# An antibody Fv against a putative phage protein from Gluconobacter

The most distinctive residue of this site is an arginine on a helix, a full positive charge beside mostly greasy and very small neighbours. The target is a putative phage protein from Gluconobacter, and the binder is an antibody Fv. Nothing here is measured: structures and outcomes alike come from a structure prediction model, which is also used to judge how each sequence change affects the interface.

Target sequence: MSDRRWQPLSLAARAIWLGLTDVGDVVPTIRAPGRSGATPDEIARYLGADVEAVRGSMPELVQCGVLEAVGAGYRLASY

Starting design: VH: QVQLVQSGAEVKKPGESVKVSCKASGYTLSGYLMHWVRQAPGQGLEWMGWIFAFEDITQYNEKFKGRVTITADKSTSTAYMELSSLRSEDTAVYYCARLHINGGYWGQGTTVTVSS VL: DIQMTQSPSSLSASVGDRVTITCKASQNIYSRLAWYQQKPGKAPKLLISSASSLQSGVPSRFSGSGSGTDFTLTISSLQPEDFATYFCQQNSSTPLTFGQGTKVEIK

Predicted starting complex, target first:
């Protein structure tokens, strides 16, 4: 991945990002502006991932501009 | 427009604690990491830690981990940094900052002077 | 901890000069480096993120380059408002660390 946001991320955060990009075509809360985003619980269900691993990765994904916090959850920033 | 406004200067004695506030406006405070950085007179910048209030997660510079506490009150859009067991070496300007890849916003700084 | 070492610690220059400041990390930080400008009594101002990405509102005479451990901030033609102290900062791992600063003074 050549995206500058990719390089700073842990492997867990990279996996979450890739997974969210994949499911974002069918899960509107991941991409849609003006709505509450997906919660860590919802993200964990969509990805089949541990919720604590998801929650622990949110600070770095927000810090690097991959996700934004909206309402009670997260969505992909500027997708 | 994003603004970070900090509480006023403090004069403290060694062994006391200080709590600096940082009120955010123009954005939702909890949606971004809030960092605390200090600068001793004539010195460089030193990162103290951050809070991500959305998940109530903090991370501290281990240098300060036993003495620093960072909190946030979402209802007042205010972050706080408390440093305990003050020493003369803690004399510095303390900044809150929203450090994000798309832009950095800094408070005006709070001077804390520790002298006997 | 990742140590950030800046060179030089200070320099004297004239308006119109090209100024180059370097920053070296004690280990690979990829492109996870920011440059800040700070004037006396003021908070730092972000100039460049991700080693080379110029922040909105920052004049194009500022540029950044480098990756890995060696990074450079260049001011192509120094202006009167550019006399300040400049800091690099790594964002690769915690604790986040800053270079000791480079003071750019009028000659």
């Amino acid at each position: 991945m050549s995206d500058r946001r990719w390089q700073p991320l842990s492997l867990a955060a990279r996996a979450i990002w890739l997974g969210l990009t994949d499911v974002g075509d069918v899960v509107p809360t991941i991409r849609a502006p003006g709505r509450s985003g997906a919660t860590p619980d919802e993200i964990a269900r969509y990805l089949g991932a541990d919720v604590e691993a998801v929650r622990g990765s949110m600070p770095e994904l927000v810090q690097c501009g991959v996700l934004e916090a909206v309402g009670a959850g997260y969505r992909l920033a500027s997708y | 427009q994003v603004q970070l406004v900090q509480s006023g200067a403090e004069v403290k004695k060694p062994g006391e604690s200080v709590k600096v506030s940082c009120k955010a406006s123009g954005y939702t405070l909890s949606g971004y990491l809030m960092h605390w950085v200090r600068q001793a007179p004539g010195q460089g910048l030193e990162w103290m830690g951050w809070i991500f209030a959305f998940e109530d997660i903090t991370q501290y510079n281990e240098k300060f981990k036993g003495r620093v506490t960072i909190t946030a009150d979402k209802s007042t859009s205010t972050a706080y940094m408390e440093l305990s067991s003050l020493r003369s070496e803690d004399t510095a300007v303390y900044y809150c900052a929203r450090l994000h890849i798309n832009g950095g916003y800094w408070g005006q700084g709070t001077t804390v002077t520790v002298s006997s | 901890d990742i140590q950030m070492t800046q060179s030089p610690s200070s320099l004297s220059a004239s308006v119109g000069d090209r100024v180059t400041i370097t920053c070296k990390a004690s280990q690979n930080i990829y492109s996870r480096l920011a440059w800040y400008q700070q004037k006396p009594g003021k908070a730092p101002k972000l100039l460049i993120s991700s080693a080379s990405s110029l922040q909105s509102g920052v004049p194009s005479r500022f540029s950044g380059s480098g990756s890995g451990t060696d990074f450079t901030l260049t001011i192509s033609s120094l202006q009167p408002e550019d006399f300040a102290t400049y800091f690099c900062q790594q964002n690769s791992s915690t604790p986040l660390t800053f270079g000791q600063g480079t003071k750019v003074e009028i000659k």

Residues are numbered sequentially along each chain. The arginine is target R55, and heavy-chain E55 faces it with a salt bridge. Around it lie target M58, P59, V62 and Q63 on helices, A69, G73 and Y74 on strands, and G71 and A72 in a loop. The target's N-terminal stretch, R4 to P8, lies near the light chain. The starting design is the first baseline.

## Heavy-chain F54K

This CDR-H2 mutant comes out ahead of the baseline in the prediction and becomes the new baseline. F54 packs against target A69, G71, A72, G73 and Y74. K54 still packs on A69, G73 and Y74, and its side chain also hydrogen-bonds to the backbone of G71 and A72. A likely reason is that lysine's polar end can bond with exposed backbone, which phenylalanine's ring cannot.

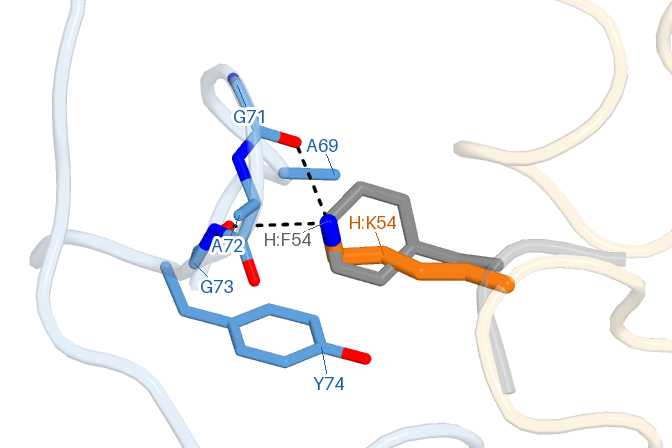
Close-up of heavy-chain F54K with target A69, G71, A72, G73 and Y74; the old side chain is gray, the new one orange and the target's residues blue. Dashes in these pictures mark polar contacts in a single prediction; some don't hold up in repeat predictions, and the text doesn't count them.

## Heavy-chain F52N + light-chain Y30V

The modelled interaction gets much weaker with this pair, and the baseline stays. In CDR-H2, F52 packs on target M58, P59, V62 and Y74; in CDR-L1, Y30 packs on Q7 and P8. The model cannot place the mutant with confidence, so its new contacts cannot be read. Asparagine is smaller and more polar than phenylalanine, which probably suits this greasy patch poorly, but the pair alone does not say which change does the harm.

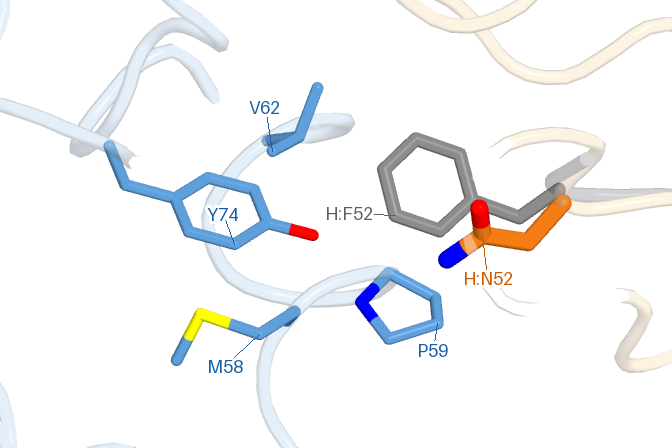
Close-up of heavy-chain F52N, laid onto the earlier design's pose, with target M58, P59, V62 and Y74.

## Light-chain Y30H + R32N

This CDR-L1 mutant underperforms the baseline in silico and is not carried forward. Y30 touches target Q7 and P8, while H30 keeps only Q7. R32 packs on P8, and so does N32. The contacts change so little that they do not really explain the result, and the two changes cannot be separated.

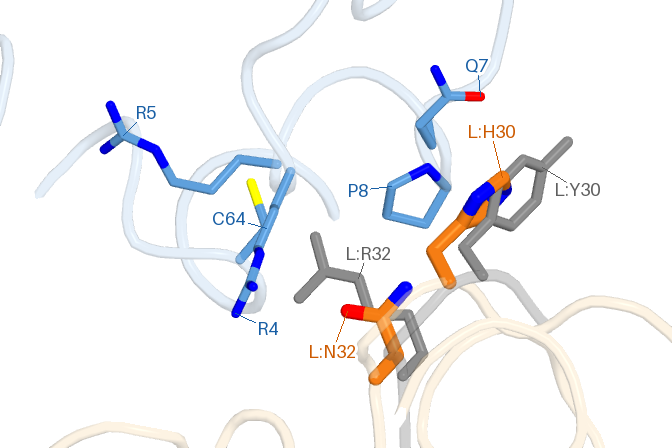
Close-up of light-chain Y30H + R32N with target R4, R5, Q7, P8 and C64.

## Heavy-chain F52Y + E55Y

Here the mutant falls far behind in the prediction, so the baseline is kept. F52 holds its packing on target M58, P59, V62 and Y74. E55 forms a salt bridge with R55, hydrogen-bonds to Y74 and packs on M58 and Y74, while its backbone bonds to R55. The mutant gets no trustworthy placement. Tyrosine has no negative charge to pair with R55, a plausible cause, though F52Y may contribute too.

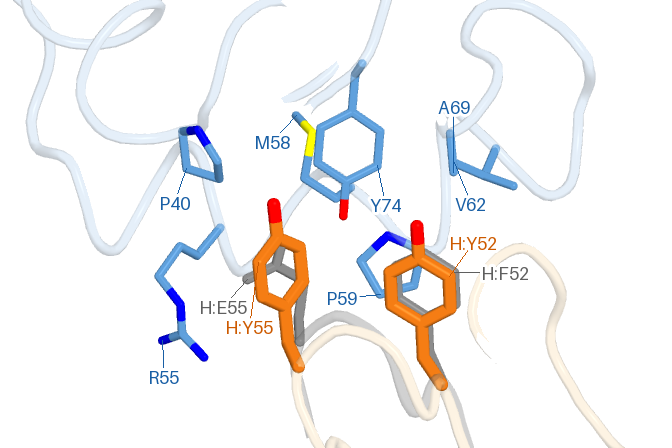
Close-up of heavy-chain F52Y + E55Y, laid onto the earlier design's pose, with target P40, R55, M58, P59, V62, A69 and Y74.

## Light-chain Y30V + S31Y

The mutant comes out level with the baseline, which stays as it is. In CDR-L1, V30 keeps the packing on target Q7 but loses P8, and Y31 packs on R4 just as S31 does. Away from the changes, heavy-chain L33 loses its contact with Q63. Since the P8 contact goes without a clear penalty, Y30 does not look critical, although S31Y could be masking a small cost.

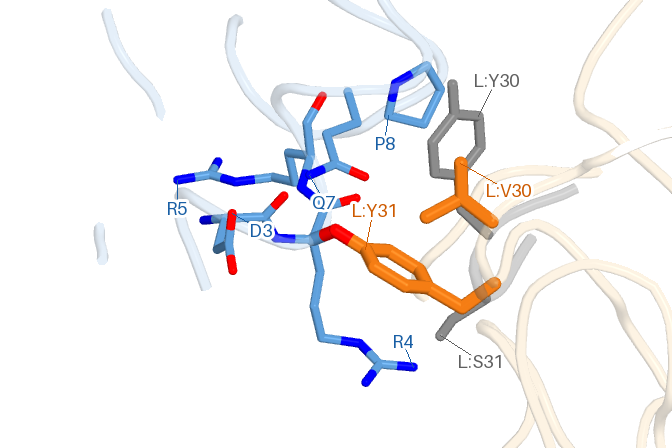
Close-up of light-chain Y30V + S31Y with target D3, R4, R5, Q7 and P8.

## Heavy-chain G31N + light-chain S92L

This mutant outperforms the baseline in silico and replaces it. In CDR-H1, G31 makes only slight contact with target V62 and A69, whereas N31 packs on A69. In CDR-L3, S92 has no lasting contact, whereas L92 packs on P8. Heavy-chain K54 gives up its bond to the backbone of A72 but keeps the one to G71. Both new side chains are larger and reach the target, which may explain the gain; how much each contributes is unknown.

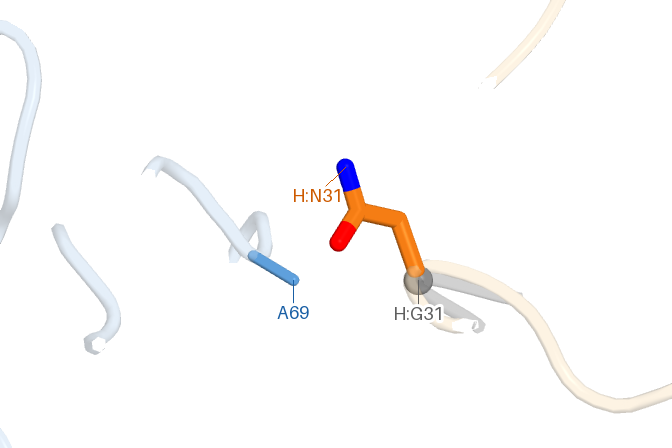
Close-up of heavy-chain G31N with target A69.

## Heavy-chain L33E + F52S

With this pair the modelled interaction becomes far weaker, and the baseline stands. L33, in CDR-H1, packs on target P59 and Q63; F52 covers M58, P59, V62 and Y74. No reliable arrangement is predicted for the mutant. One change puts a charge near greasy residues and the other replaces a large ring with a small polar group, so either could be responsible.

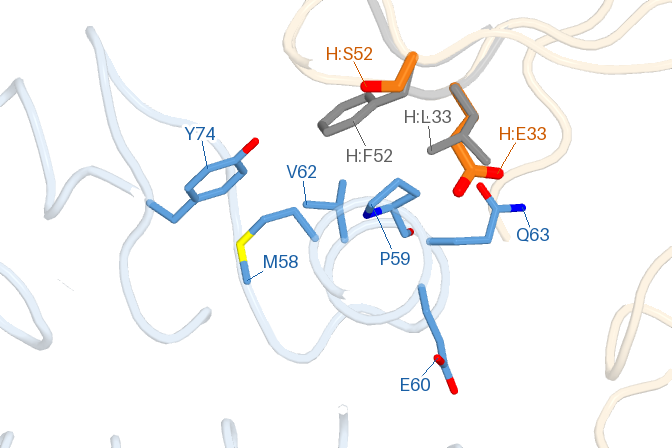
Close-up of heavy-chain L33E + F52S, laid onto the earlier design's pose, with target M58, P59, E60, V62, Q63 and Y74.

## Light-chain Y30W

The prediction hardly moves for this CDR-L1 mutant, and the baseline is retained. W30 packs on the same target residues as Y30, Q7 and P8. Swapping one large aromatic side chain for another seems to preserve what little this position provides.

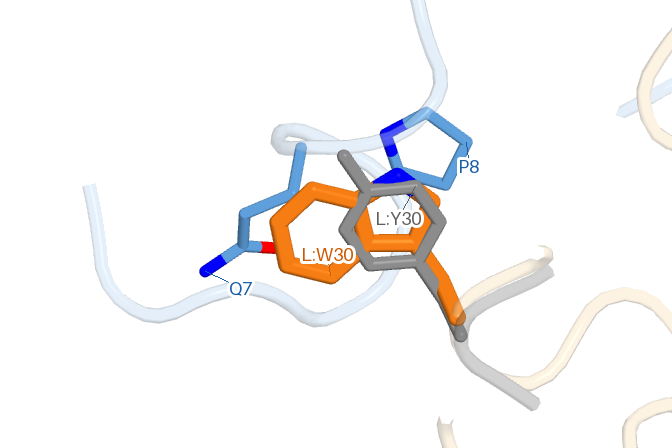
Close-up of light-chain Y30W with target Q7 and P8.

## Heavy-chain H100S

This CDR-H3 mutant comes out behind in the prediction, leaving the baseline unchanged. The side chain of H100 hydrogen-bonds to the backbone of target V62 and packs on Q63. S100 loses the bond and only grazes Q63. Serine is probably too small to replace histidine here, even though it is polar.

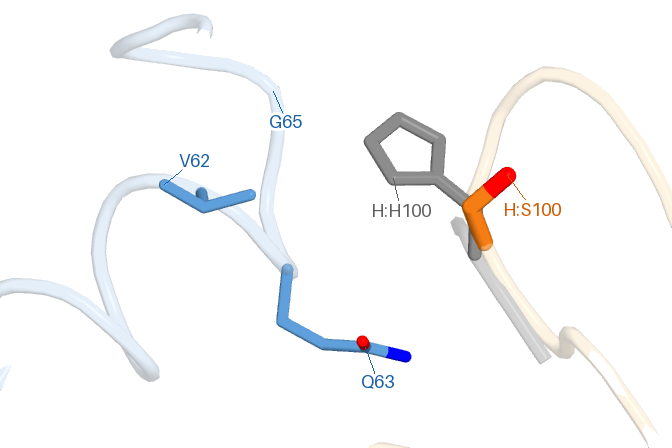
Close-up of heavy-chain H100S with target V62, Q63 and G65.

## Heavy-chain H100T

Threonine at the same position also underperforms in silico, and the baseline remains. As with serine, the bond to the backbone of target V62 disappears and only a faint contact with Q63 is left. Threonine's extra methyl group does not make up for the lost ring, which again suggests that size matters here.

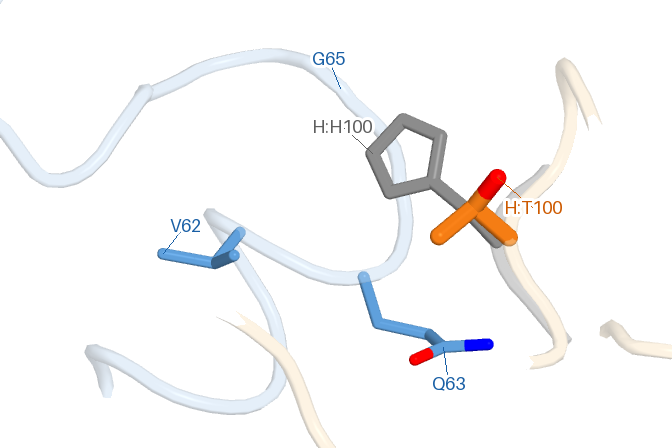
Close-up of heavy-chain H100T with target V62, Q63 and G65.

## Heavy-chain I101F + G103D

The modelled interaction gets stronger with this CDR-H3 pair, which becomes the new baseline. I101 packs on target C64; F101 packs on R5, C64 and G65, and its backbone keeps the hydrogen bond with the backbone of Q63. Neither G103 nor D103 has a steady contact with the target. Nearby, H100 exchanges its bond to V62 for packing on V62, and light-chain R32 gains a bond to the backbone of R5. The larger aromatic side chain at 101 is the likelier source of the gain, but G103D is not tested alone.

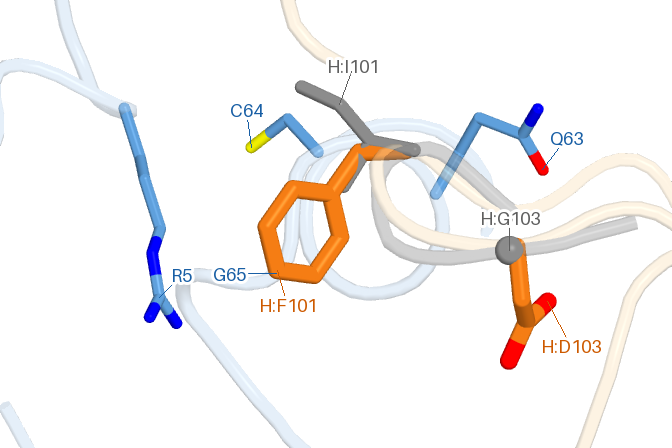
Close-up of heavy-chain I101F + G103D with target R5, Q63, C64 and G65.

## Heavy-chain L33I + L99Y

This mutant falls behind the baseline in the prediction and is dropped. I33 packs on target P59 and Q63 as L33 does, and Y99 keeps the backbone hydrogen bond to Q63 that L99 makes. Elsewhere, H100 regains its bond to the backbone of V62, while light-chain R32 loses its bond to R5. The contacts at the changed positions do not account for the loss.

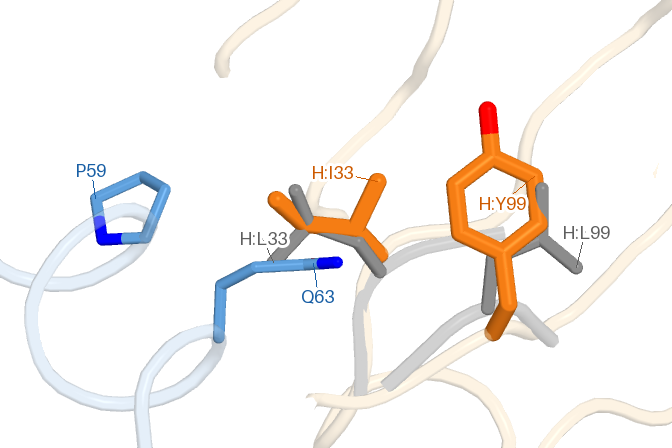
Close-up of heavy-chain L33I + L99Y with target P59 and Q63.

## Heavy-chain K54Q + F101L

The modelled interaction weakens, so the baseline is kept. Q54 retains the bond to the backbone of target G71 and the packing on Y74 but loses A69 and G73. L101 still touches R5 and C64 but loses G65 and the backbone bond with Q63. H100 regains its bond to V62 while losing its packing there. Both new side chains cover less of the target, a reasonable explanation that does not separate their effects.

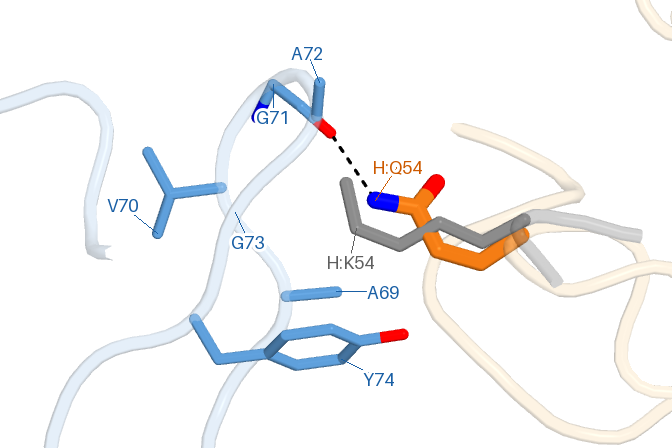
Close-up of heavy-chain K54Q with target A69, V70, G71, A72, G73 and Y74.

## Heavy-chain F52A + K54R

This CDR-H2 pair comes out far behind in the prediction, and the baseline stays. F52 packs on target M58, P59, V62 and Y74; K54 packs on A69, G73 and Y74 and bonds to the backbone of G71. The model offers no dependable placement for the mutant. Alanine is much too small to fill the space of phenylalanine, whereas arginine at least keeps lysine's charge, so F52A is the likelier culprit, though not a proven one.

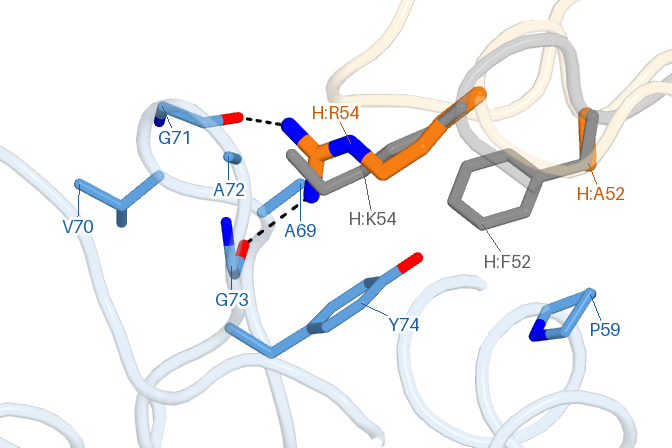
Close-up of heavy-chain F52A + K54R, laid onto the earlier design's pose, with target P59, A69, V70, G71, A72, G73 and Y74.

## Heavy-chain E55V

This single change leaves the mutant far behind the baseline in silico, and it is not kept. E55 packs on target R55 and Y74, forms the salt bridge with R55 and hydrogen-bonds to Y74. V55 still packs on R55 and also touches P59, but the salt bridge and the hydrogen bond are gone. Light-chain R32 loses its bond to R5 as well. Valine can offer R55 neither charge nor polarity, which probably explains much of the drop.

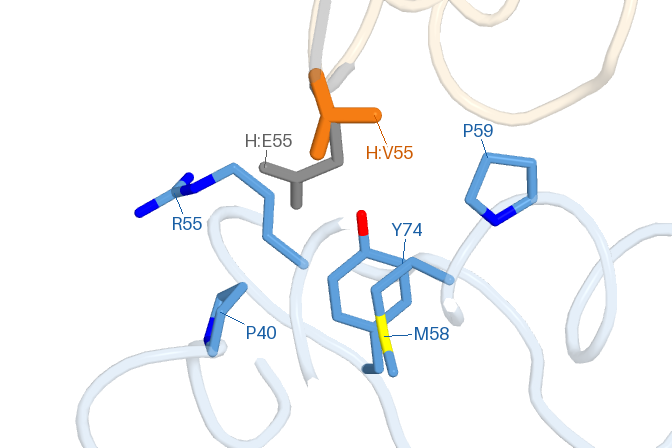
Close-up of heavy-chain E55V with target P40, R55, M58, P59 and Y74.

## The overall best design

The best design is the baseline that carries heavy-chain F54K + G31N + I101F + G103D and light-chain S92L. It is predicted to be far better than the starting design, with a confidently modelled interface.

Final design: VH: QVQLVQSGAEVKKPGESVKVSCKASGYTLSNYLMHWVRQAPGQGLEWMGWIFAKEDITQYNEKFKGRVTITADKSTSTAYMELSSLRSEDTAVYYCARLHFNDGYWGQGTTVTVSS VL: DIQMTQSPSSLSASVGDRVTITCKASQNIYSRLAWYQQKPGKAPKLLISSASSLQSGVPSRFSGSGSGTDFTLTISSLQPEDFATYFCQQNLSTPLTFGQGTKVEIK

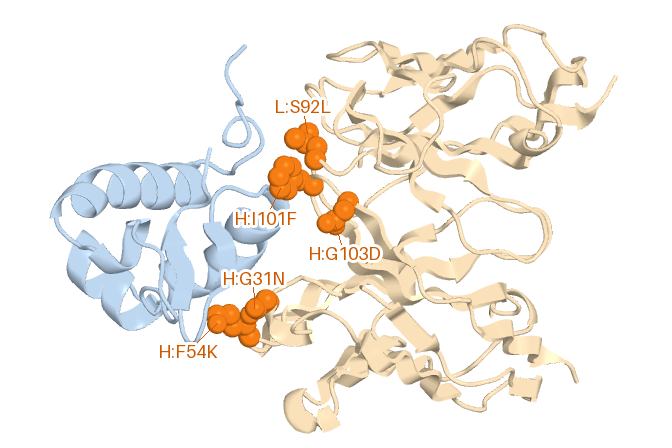
The whole final complex, with the target pale blue, the binder pale orange and the side chains that differ from the start as orange spheres.

## What this target wants from a binder

The predictions favor a negative charge opposite target R55. Heavy-chain E55 supplies it, and E55V alone is enough to cause a large loss. They also favor a large aromatic side chain at heavy-chain 52, against M58, P59, V62 and Y74. Every mutant that changes F52 does far worse, but always with a second change, so the case is strong for keeping F52 and unproven for any one substitute.

At heavy-chain 54, lysine suits the small residues A69 and G73 and the backbone of G71. Its gain over phenylalanine is isolated; the doubts about glutamine and arginine are not, because each arrives with another change. At heavy-chain 100, histidine is preferred to serine or threonine. Its bond to V62 seems less important than its bulk, since the best design lacks that bond.

Phenylalanine at heavy-chain 101 appears to help by covering R5, C64 and G65, and leucine at heavy-chain 33 is best left alone, though both lessons rest on paired changes. The light chain plays a smaller part: Y30 tolerates tryptophan, and L92 may help by packing on P8. What to avoid, above all, is losing the charge opposite R55 or trading the large side chains at 52 and 100 for small ones.